Mutating a minibinder against a bacterial anti-sigma factor antagonist

The target was a bacterial anti-sigma factor antagonist, with this sequence: MEITVKTVEHVTVFEIVGDIDGKTAPQVLENVKAEAPSGGKVLLDMSQVPYMSSAGLRVLLSIYRYVSGGHGSLVLTGLNEEIKDTMDMTGFLSQFTTCDTVAEGIQALSD

The starting minibinder was: GIEVEIEEENGINYLIIKIPYSELKDGQTLKVIVKVKDHNFKLTLTIEKLKKGRLKILVVLEDLDDPKGSKRTAALYADEDEPEVVLRIKVQ

Here is the predicted structure of the unmutated complex.
């Protein structure tokens, strides 16, 4: 799994490529902690994430709690249909703001 | 063994299912009937072992007392690194 970080219109964008499971998900959390400003706008681009395990989902919730606890905002973009169905079945989908594209996600994080 | 609990959070009920990873076999089907509030729900889990020690768990949740026959289906995934598989399934 690889992560690219950039800032677009005051949003810290994390491009994730590869599977999110119990082995890889901690890297996402560590990158968010290292690169996202306190109280900042965070976007996780998951359009190149084909697989997410239950362990990966729990870490994603930890990222949400970390960002929210710092009074920041989190958006997920590019979830495939299978991952969306998993998140809906488990009740986690309603806890996240989701968009289809990065551009839409940046707009959602803007006033 | 399989453990089944019901949790409520903000007015929403969840099924929490815990299964030792070692008890899950490829092609296995597990069925649980549980009452949540006044409705009986049938939960069917179908296990498929994948590469890299991953499990695909096809979940079918059916409200047996819904006259419309509501049925929700999704795939959940677990890794071999977890000695116990924990599934959290929204009922409402």
């Amino acid at each position: 799994m690889e992560i690219t970080v950039k800032t677009v219109e005051h949003v810290t964008v994390f491009e994730i490529v590869g599977d999110i499971d119990g082995k890889t998900a901690p890297q996402v959390l560590e990158n968010v902690k290292a690169e996202a400003p306190s109280g900042g706008k965070v976007l996780l681009d998951m359009s190149q994430v084909p697989y997410m395990s239950s362990a990966g989902l729990r870490v994603l919730l930890s990222i949400y709690r970390y960002v929210s606890g710092g009074h920041g905002s989190l958006v997920l973009t590019g979830l495939n249909e299978e991952i969306k169905d998993t998140m809906d079945m488990t009740g986690f989908l309603s806890q996240f703001t989701t968009c289809d594209t990065v551009a839409e996600g940046i707009q959602a994080l803007s006033d | 063994g399989i453990e089944v609990e019901i949790e409520e959070e903000n007015g929403i009920n969840y099924l929490i299912i815990k299964i030792p990873y070692s008890e899950l076999k490829d092609g296995q089907t597990l069925k649980v009937i549980v009452k949540v509030k006044d409705h009986n729900f049938k939960l069917t889990l179908t296990i498929e072992k994948l590469k890299k020690g991953r499990l695909k768990i096809l979940v079918v949740l059916e409200d047996l007392d819904d006259p419309k026959g509501s049925k929700r289906t999704a795939a959940l995934y677990a890794d071999e690194d977890e000695p116990e598989v924990v599934l959290r399934i929204k009922v409402q």

All structures and binding outcomes here were computed, not measured, with each verdict resting on a predicted interface.

Were the binder to take on Y14->N + L76->Y + Y77->M, the predicted result would be a large loss of binding. Binder L76 had packed against target T86 and T90, while its strand neighbor Y77 hydrogen-bonded to target S54 and E82. Y14 had only grazed the target. The candidate could not be placed reliably, leaving the cause unresolved, and the starting design remained the best so far.

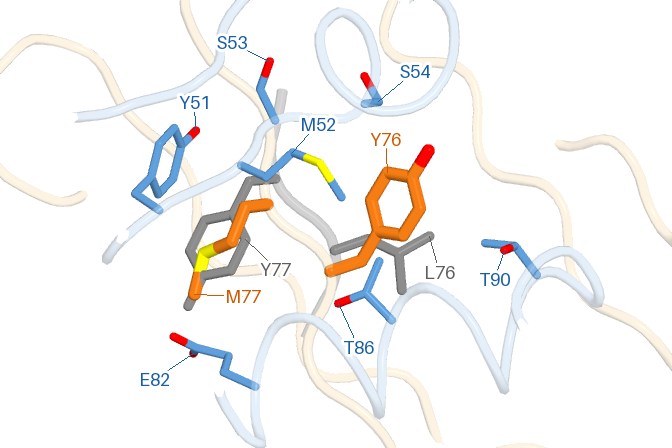
Y77->M and L76->Y near target Y51, S54, E82, T86 and T90, with old side chains gray, new ones orange and target residues blue. Each close-up shows one of several predicted models, with close polar atoms joined by dashes; the text follows the consensus of the predictions, so the two can differ.

For the R72->W + I89->M + K90->L candidate, we expected weaker binding than for the best design so far. Tryptophan gave up R72's hydrogen bond to the backbone of target D88 and its packing on target M89. Binder position 89 also left that methionine, and position 90 shifted its backbone pairing to target T90. A looser hold on the methionine may explain the result, and the mutations were dropped.

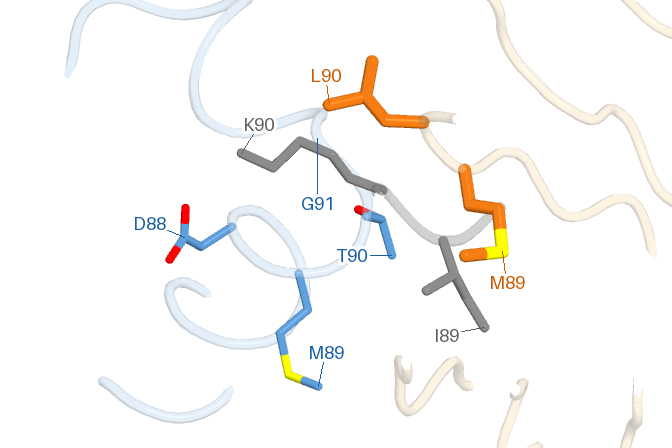
K90->L and I89->M beside target D88, M89, T90 and G91.

The predicted outcome for V59->F + L76->W + E82->T, against the best design so far, was a large loss. Phenylalanine still touched target M89, and tryptophan reached further, to target S54 and L57. However, the binder's loop residue 82 lost its salt bridge to target R58, and binder R72 lost its hydrogen bond. The bulky rings may have displaced their neighbors, and none of the mutations was kept.

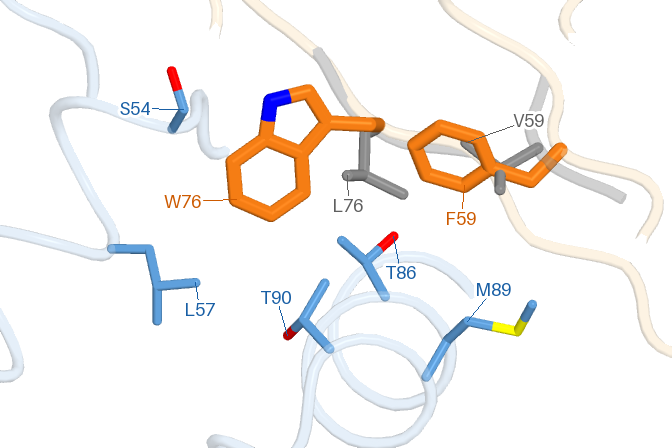
L76->W and V59->F near target S54, L57, T86, M89 and T90.

The effect of R72->M + V86->S + I89->T on modelled target engagement was a sharp reduction. Binder R72 and I89 had both packed on target M89, while V86 had only brushed target R58. A polar threonine might cover methionine poorly, but no dependable complex emerged to show this, and the candidate was discarded.

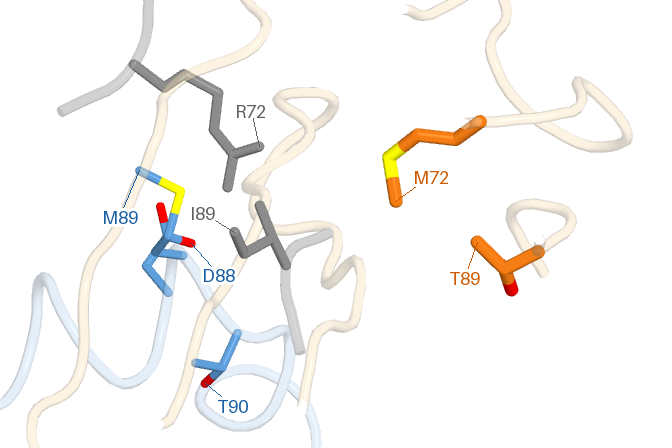
R72->M and I89->T laid onto the earlier design's pose, near target D88, M89 and T90.

For K31->T + L76->Q + E82->N, predicted binding was lower, so the starting design stayed. Binder position 31 made no lasting contact in either form. Glutamine barely reached target T86 and T90, where leucine had packed, and neutral asparagine could not keep the salt bridge to target R58. Either loss could have contributed.

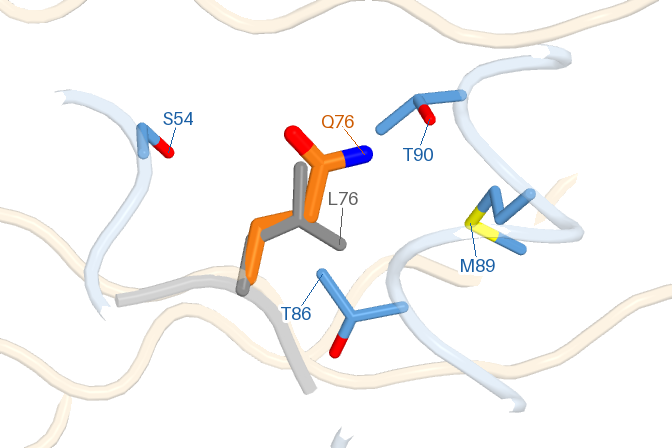
L76->Q near target S54, T86, M89 and T90.

Were the binder to adopt A75->P + V86->E + I89->V, the predicted result would be improved binding. Proline kept the strand's backbone hydrogen bond to target T86 and added packing on target E82. Binder E86 made a backbone hydrogen bond to target R58, and the smaller V89 still packed on target M89. The additions plausibly helped, though neither was tested alone. This became the best design so far.

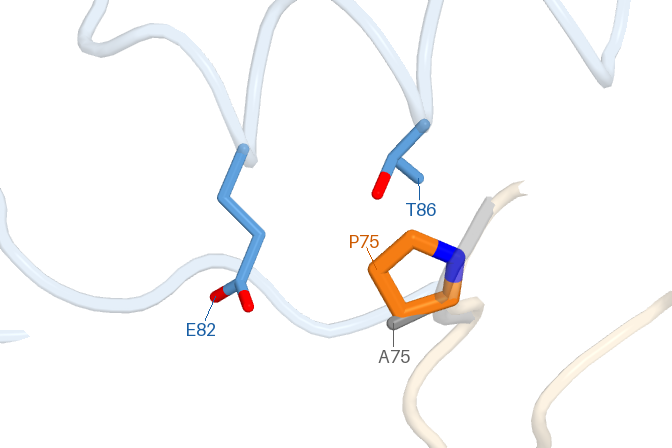
A75->P beside target E82 and T86.

For A74->E + D79->V + R88->K, we expected much weaker binding than for the best design so far. Binder A74 had sat against target D85 and M89, a spot where glutamate could bring crowding and repulsion. Valine could not reproduce D79's hydrogen bonds to target Y51 and S53, and R88 had rested on target F92. With no trustworthy placement, these explanations remained tentative, and the candidate was dropped.

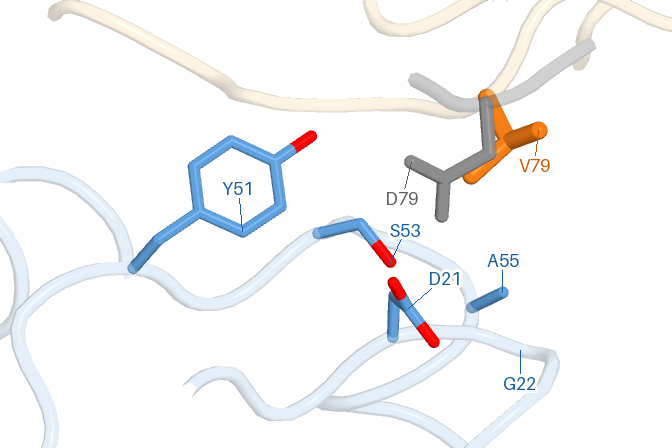
D79->V laid onto the earlier design's pose, near target D21, G22, Y51 and S53.

The computed outcome for A74->M + Y77->N + A78->H, relative to the best design so far, was a large loss. The mutations enlarged a snugly placed binder alanine, removed the ring packed against target Y51 and E82, and added bulk where A78 had grazed Y51. The complex was too uncertain to separate these effects, and none was carried forward.

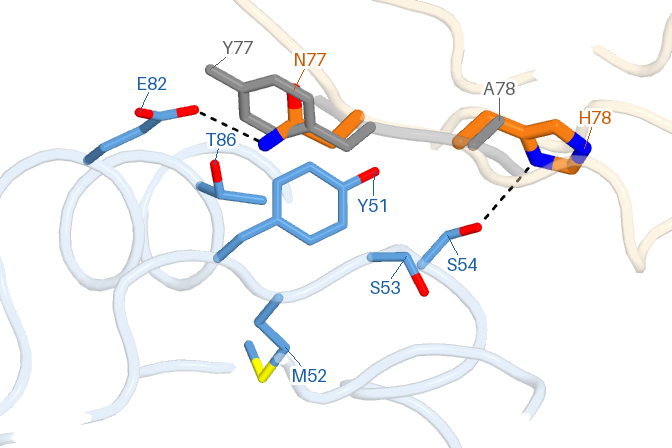
Y77->N and A78->H near target Y51, S53, S54 and E82.

With R72->W + E86->Q + R88->D, modelled target engagement was reduced. Binder D88 gained a salt bridge to target R58, Q86 kept its backbone bond there, and W72 packed on target M89 and T90. Elsewhere, binder R54 lost its salt bridge to target D21, and V59 left target M89. The local gains apparently came with a less favorable overall fit, and the candidate was set aside.

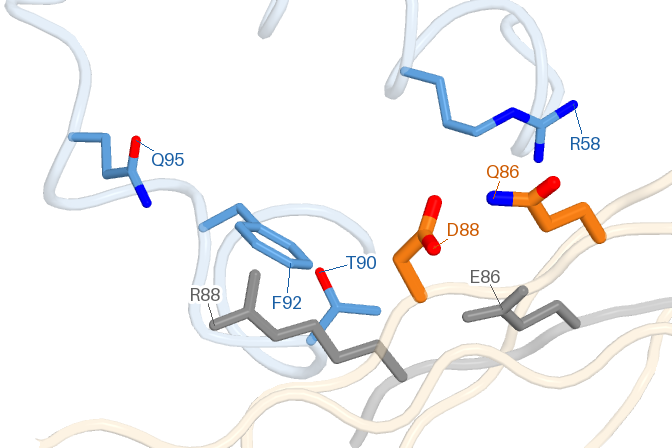
R88->D and E86->Q near target R58, T90, F92 and Q95.

For R54->E + K56->R + E86->K, predicted binding was lower. Binder R54 had formed salt bridges with target loop residues D19 and D21, whereas glutamate put a like charge beside D21. Binder K86 lost contact with target R58. A new salt bridge from binder R56 to target E82 apparently could not compensate, and the mutations were dropped.

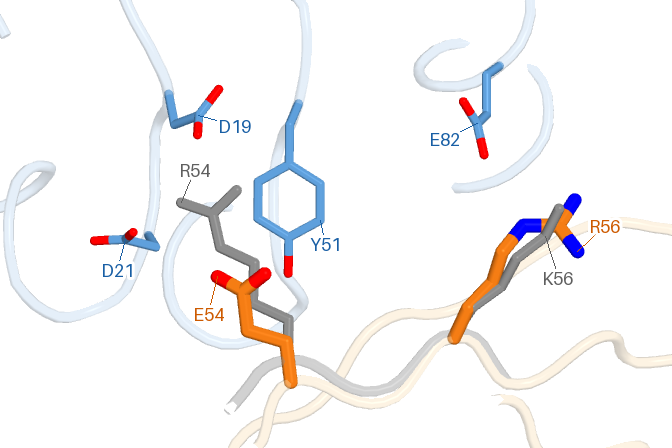
R54->E and K56->R near target D19, D21, Y51 and E82.

Were the binder to take on T73->S + A74->I + E80->M, the predicted result would be a large loss of binding. Binder positions 73 and 80 had been marginal contacts. Isoleucine kept position 74 on target M89 but lost target D85, while binder V59 and R72 came off the methionine. A branched side chain may have wedged the surfaces apart, and the candidate was discarded.

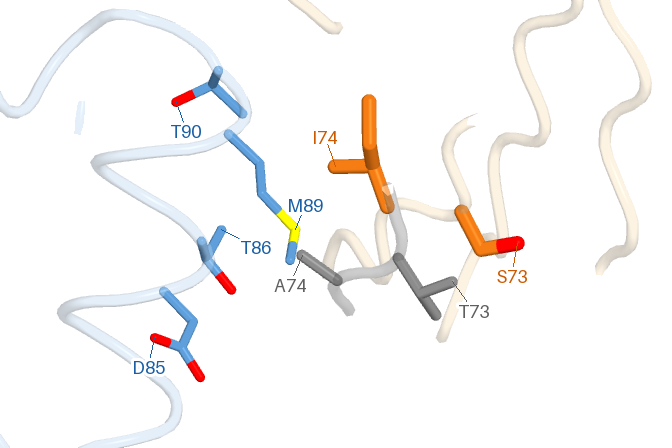
A74->I and T73->S near target D85, T86, M89 and T90.

For R54->Y + L76->I + E80->V, we expected binding on par with the best design so far. Tyrosine replaced the salt bridges with a hydrogen bond to target D21 and still packed on target Y51, suggesting that a neutral donor could serve here. Isoleucine kept target T90 but not T86, and binder V80 made no stable contact. With no gain, the mutations were not kept.

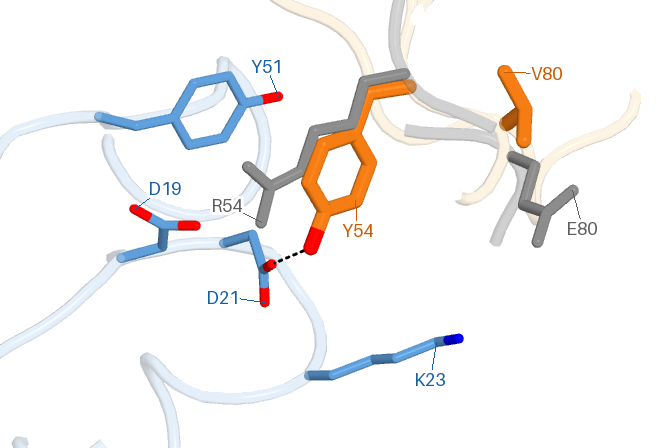
R54->Y and E80->V near target D19, D21, K23 and Y51.

The predicted outcome for R72->D alone, compared with the best design so far, was a loss. Aspartate still touched target M89, but binder A74, P75 and L76 each lost a packing contact further along the strand. A short acid may sit poorly near target D85 and D88, although neutral replacements had also appeared only in losing candidates. Arginine stayed.

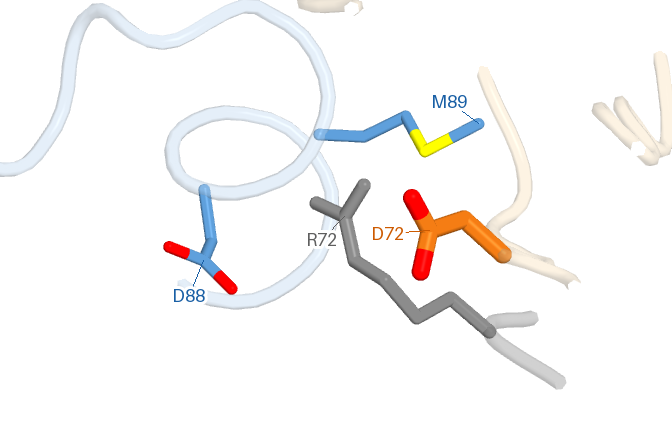
R72->D beside target D88 and M89.

The effect of L76->M alone on modelled target engagement was an improvement. Binder position 76 moved its packing from target T86 and T90 to target M89. Methionine's flexible, unbranched, nonpolar chain may fit this spot better than the branched, aromatic or polar residues tried there. The candidate became the best design so far.

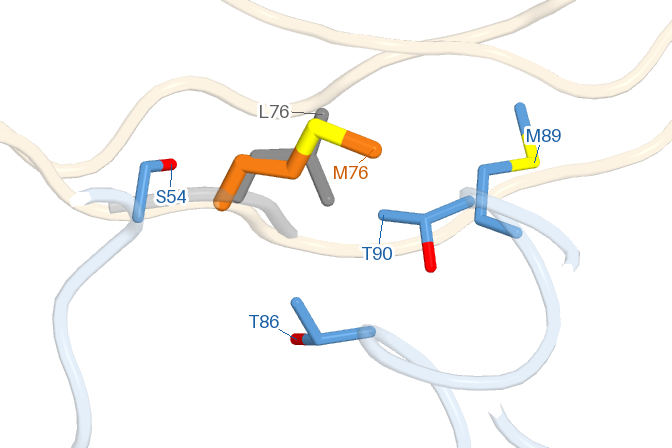
L76->M near target S54, T86, M89 and T90.

For R54->P + A74->G + E82->D, predicted binding was far lower, and no credible complex formed. Proline removed the side chain that paired with target D19 and D21, and glycine removed the methyl against target D85 and M89. Both can also destabilize strands. Aspartate shortened the binder's reach toward target R58. The effects could not be separated, and all three mutations were dropped.

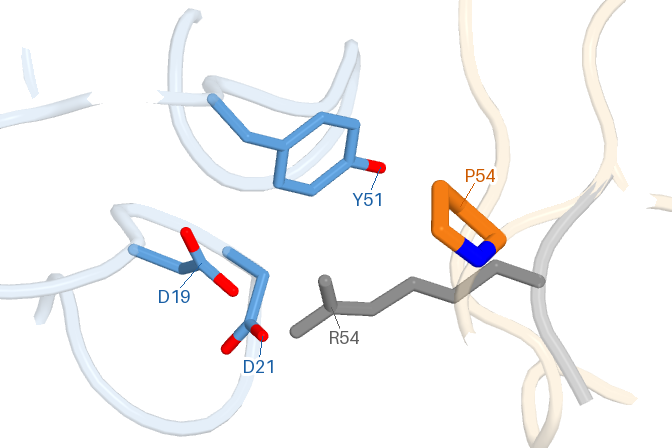
R54->P near target D19, D21 and Y51.

Were the binder to adopt V60->T + D79->S + R88->V, the predicted result would be improved binding. Binder T60 only grazed target M89. Serine gave up hydrogen bonds to target Y51 and S53 but removed an acid beside target D21, though binder D81 now approached it. Valine kept the packing on target F92 without arginine's hydrogen bond to target T90. Binder E86 gained packing on target R58 as binder E82 lost its salt bridge there. These contacts did not clearly explain the gain, but this became the best design so far.

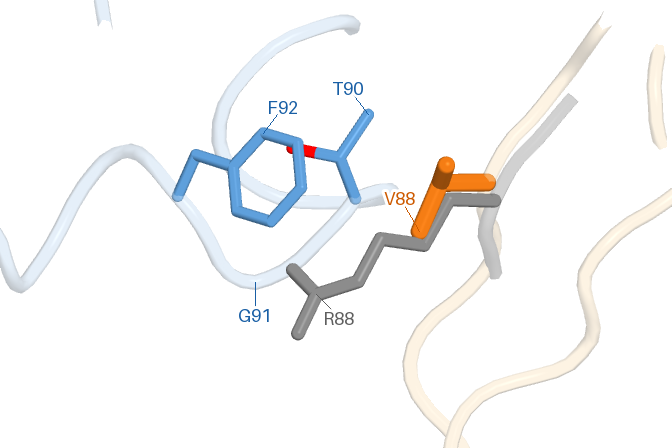
R88->V near target T90, G91 and F92.

For Y77->F + E82->K + L87->F, we expected much weaker binding than for the best design so far. Binder F77 kept its packing on target Y51 and backbone pairing with target S54 but, lacking a hydroxyl, lost the hydrogen bond to target E82. Binder K82 left target A55, perhaps repelled by target R58, and position 87 remained peripheral. The hydroxyl plausibly mattered, though it was not tested alone. The candidate was discarded.

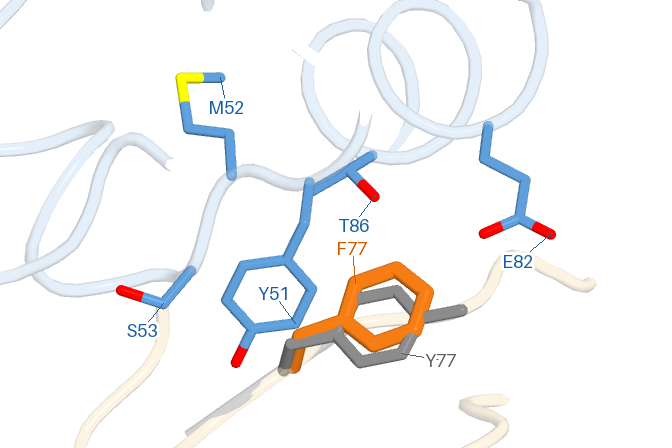
Y77->F near target Y51, M52, S53, E82 and T86.

The best design overall carried V60->T + A75->P + L76->M + D79->S + V86->E + R88->V + I89->V. It had a confidently modelled interface and was predicted to bind far better than the start. Its sequence was: GIEVEIEEENGINYLIIKIPYSELKDGQTLKVIVKVKDHNFKLTLTIEKLKKGRLKILVTLEDLDDPKGSKRTAPMYASEDEPEVELVVKVQ

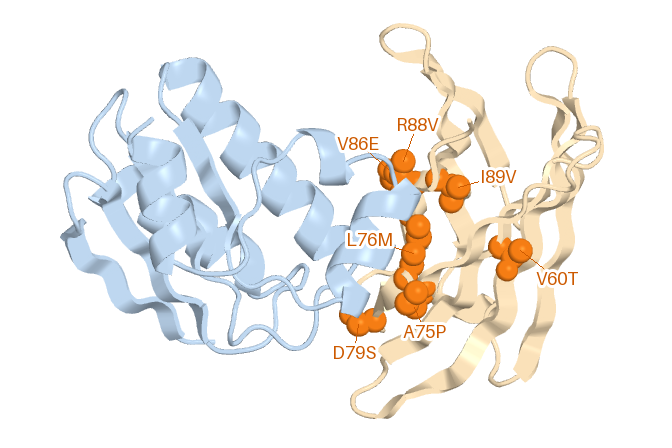
The whole final complex, with the target pale blue, the binder pale orange and side chains that differ from the start as orange spheres.

The predictions favored a binder that surrounded target M89, using V59, A74, M76, V89 and the long chain of R72. Backbone hydrogen bonds from binder P75, Y77, E86 and K90 anchored it to target T86, S54, R58 and M89, respectively. Binder position 77 favored tyrosine, with a ring for target Y51 and a hydroxyl for target E82. Position 54 suited arginine, or possibly another hydrogen-bond donor, facing target D19 and D21, and valine sufficed at 88 against target F92.

The changes to avoid, by these predictions, were replacing the alanine at binder position 74, putting rings or polar groups at 76, and placing acids at 54 or 72. Every candidate that replaced binder E82 also fared worse, although its salt bridge proved dispensable. Most of these preferences came from combined mutations, and only those for methionine over leucine at 76 and arginine over aspartate at 72 were isolated.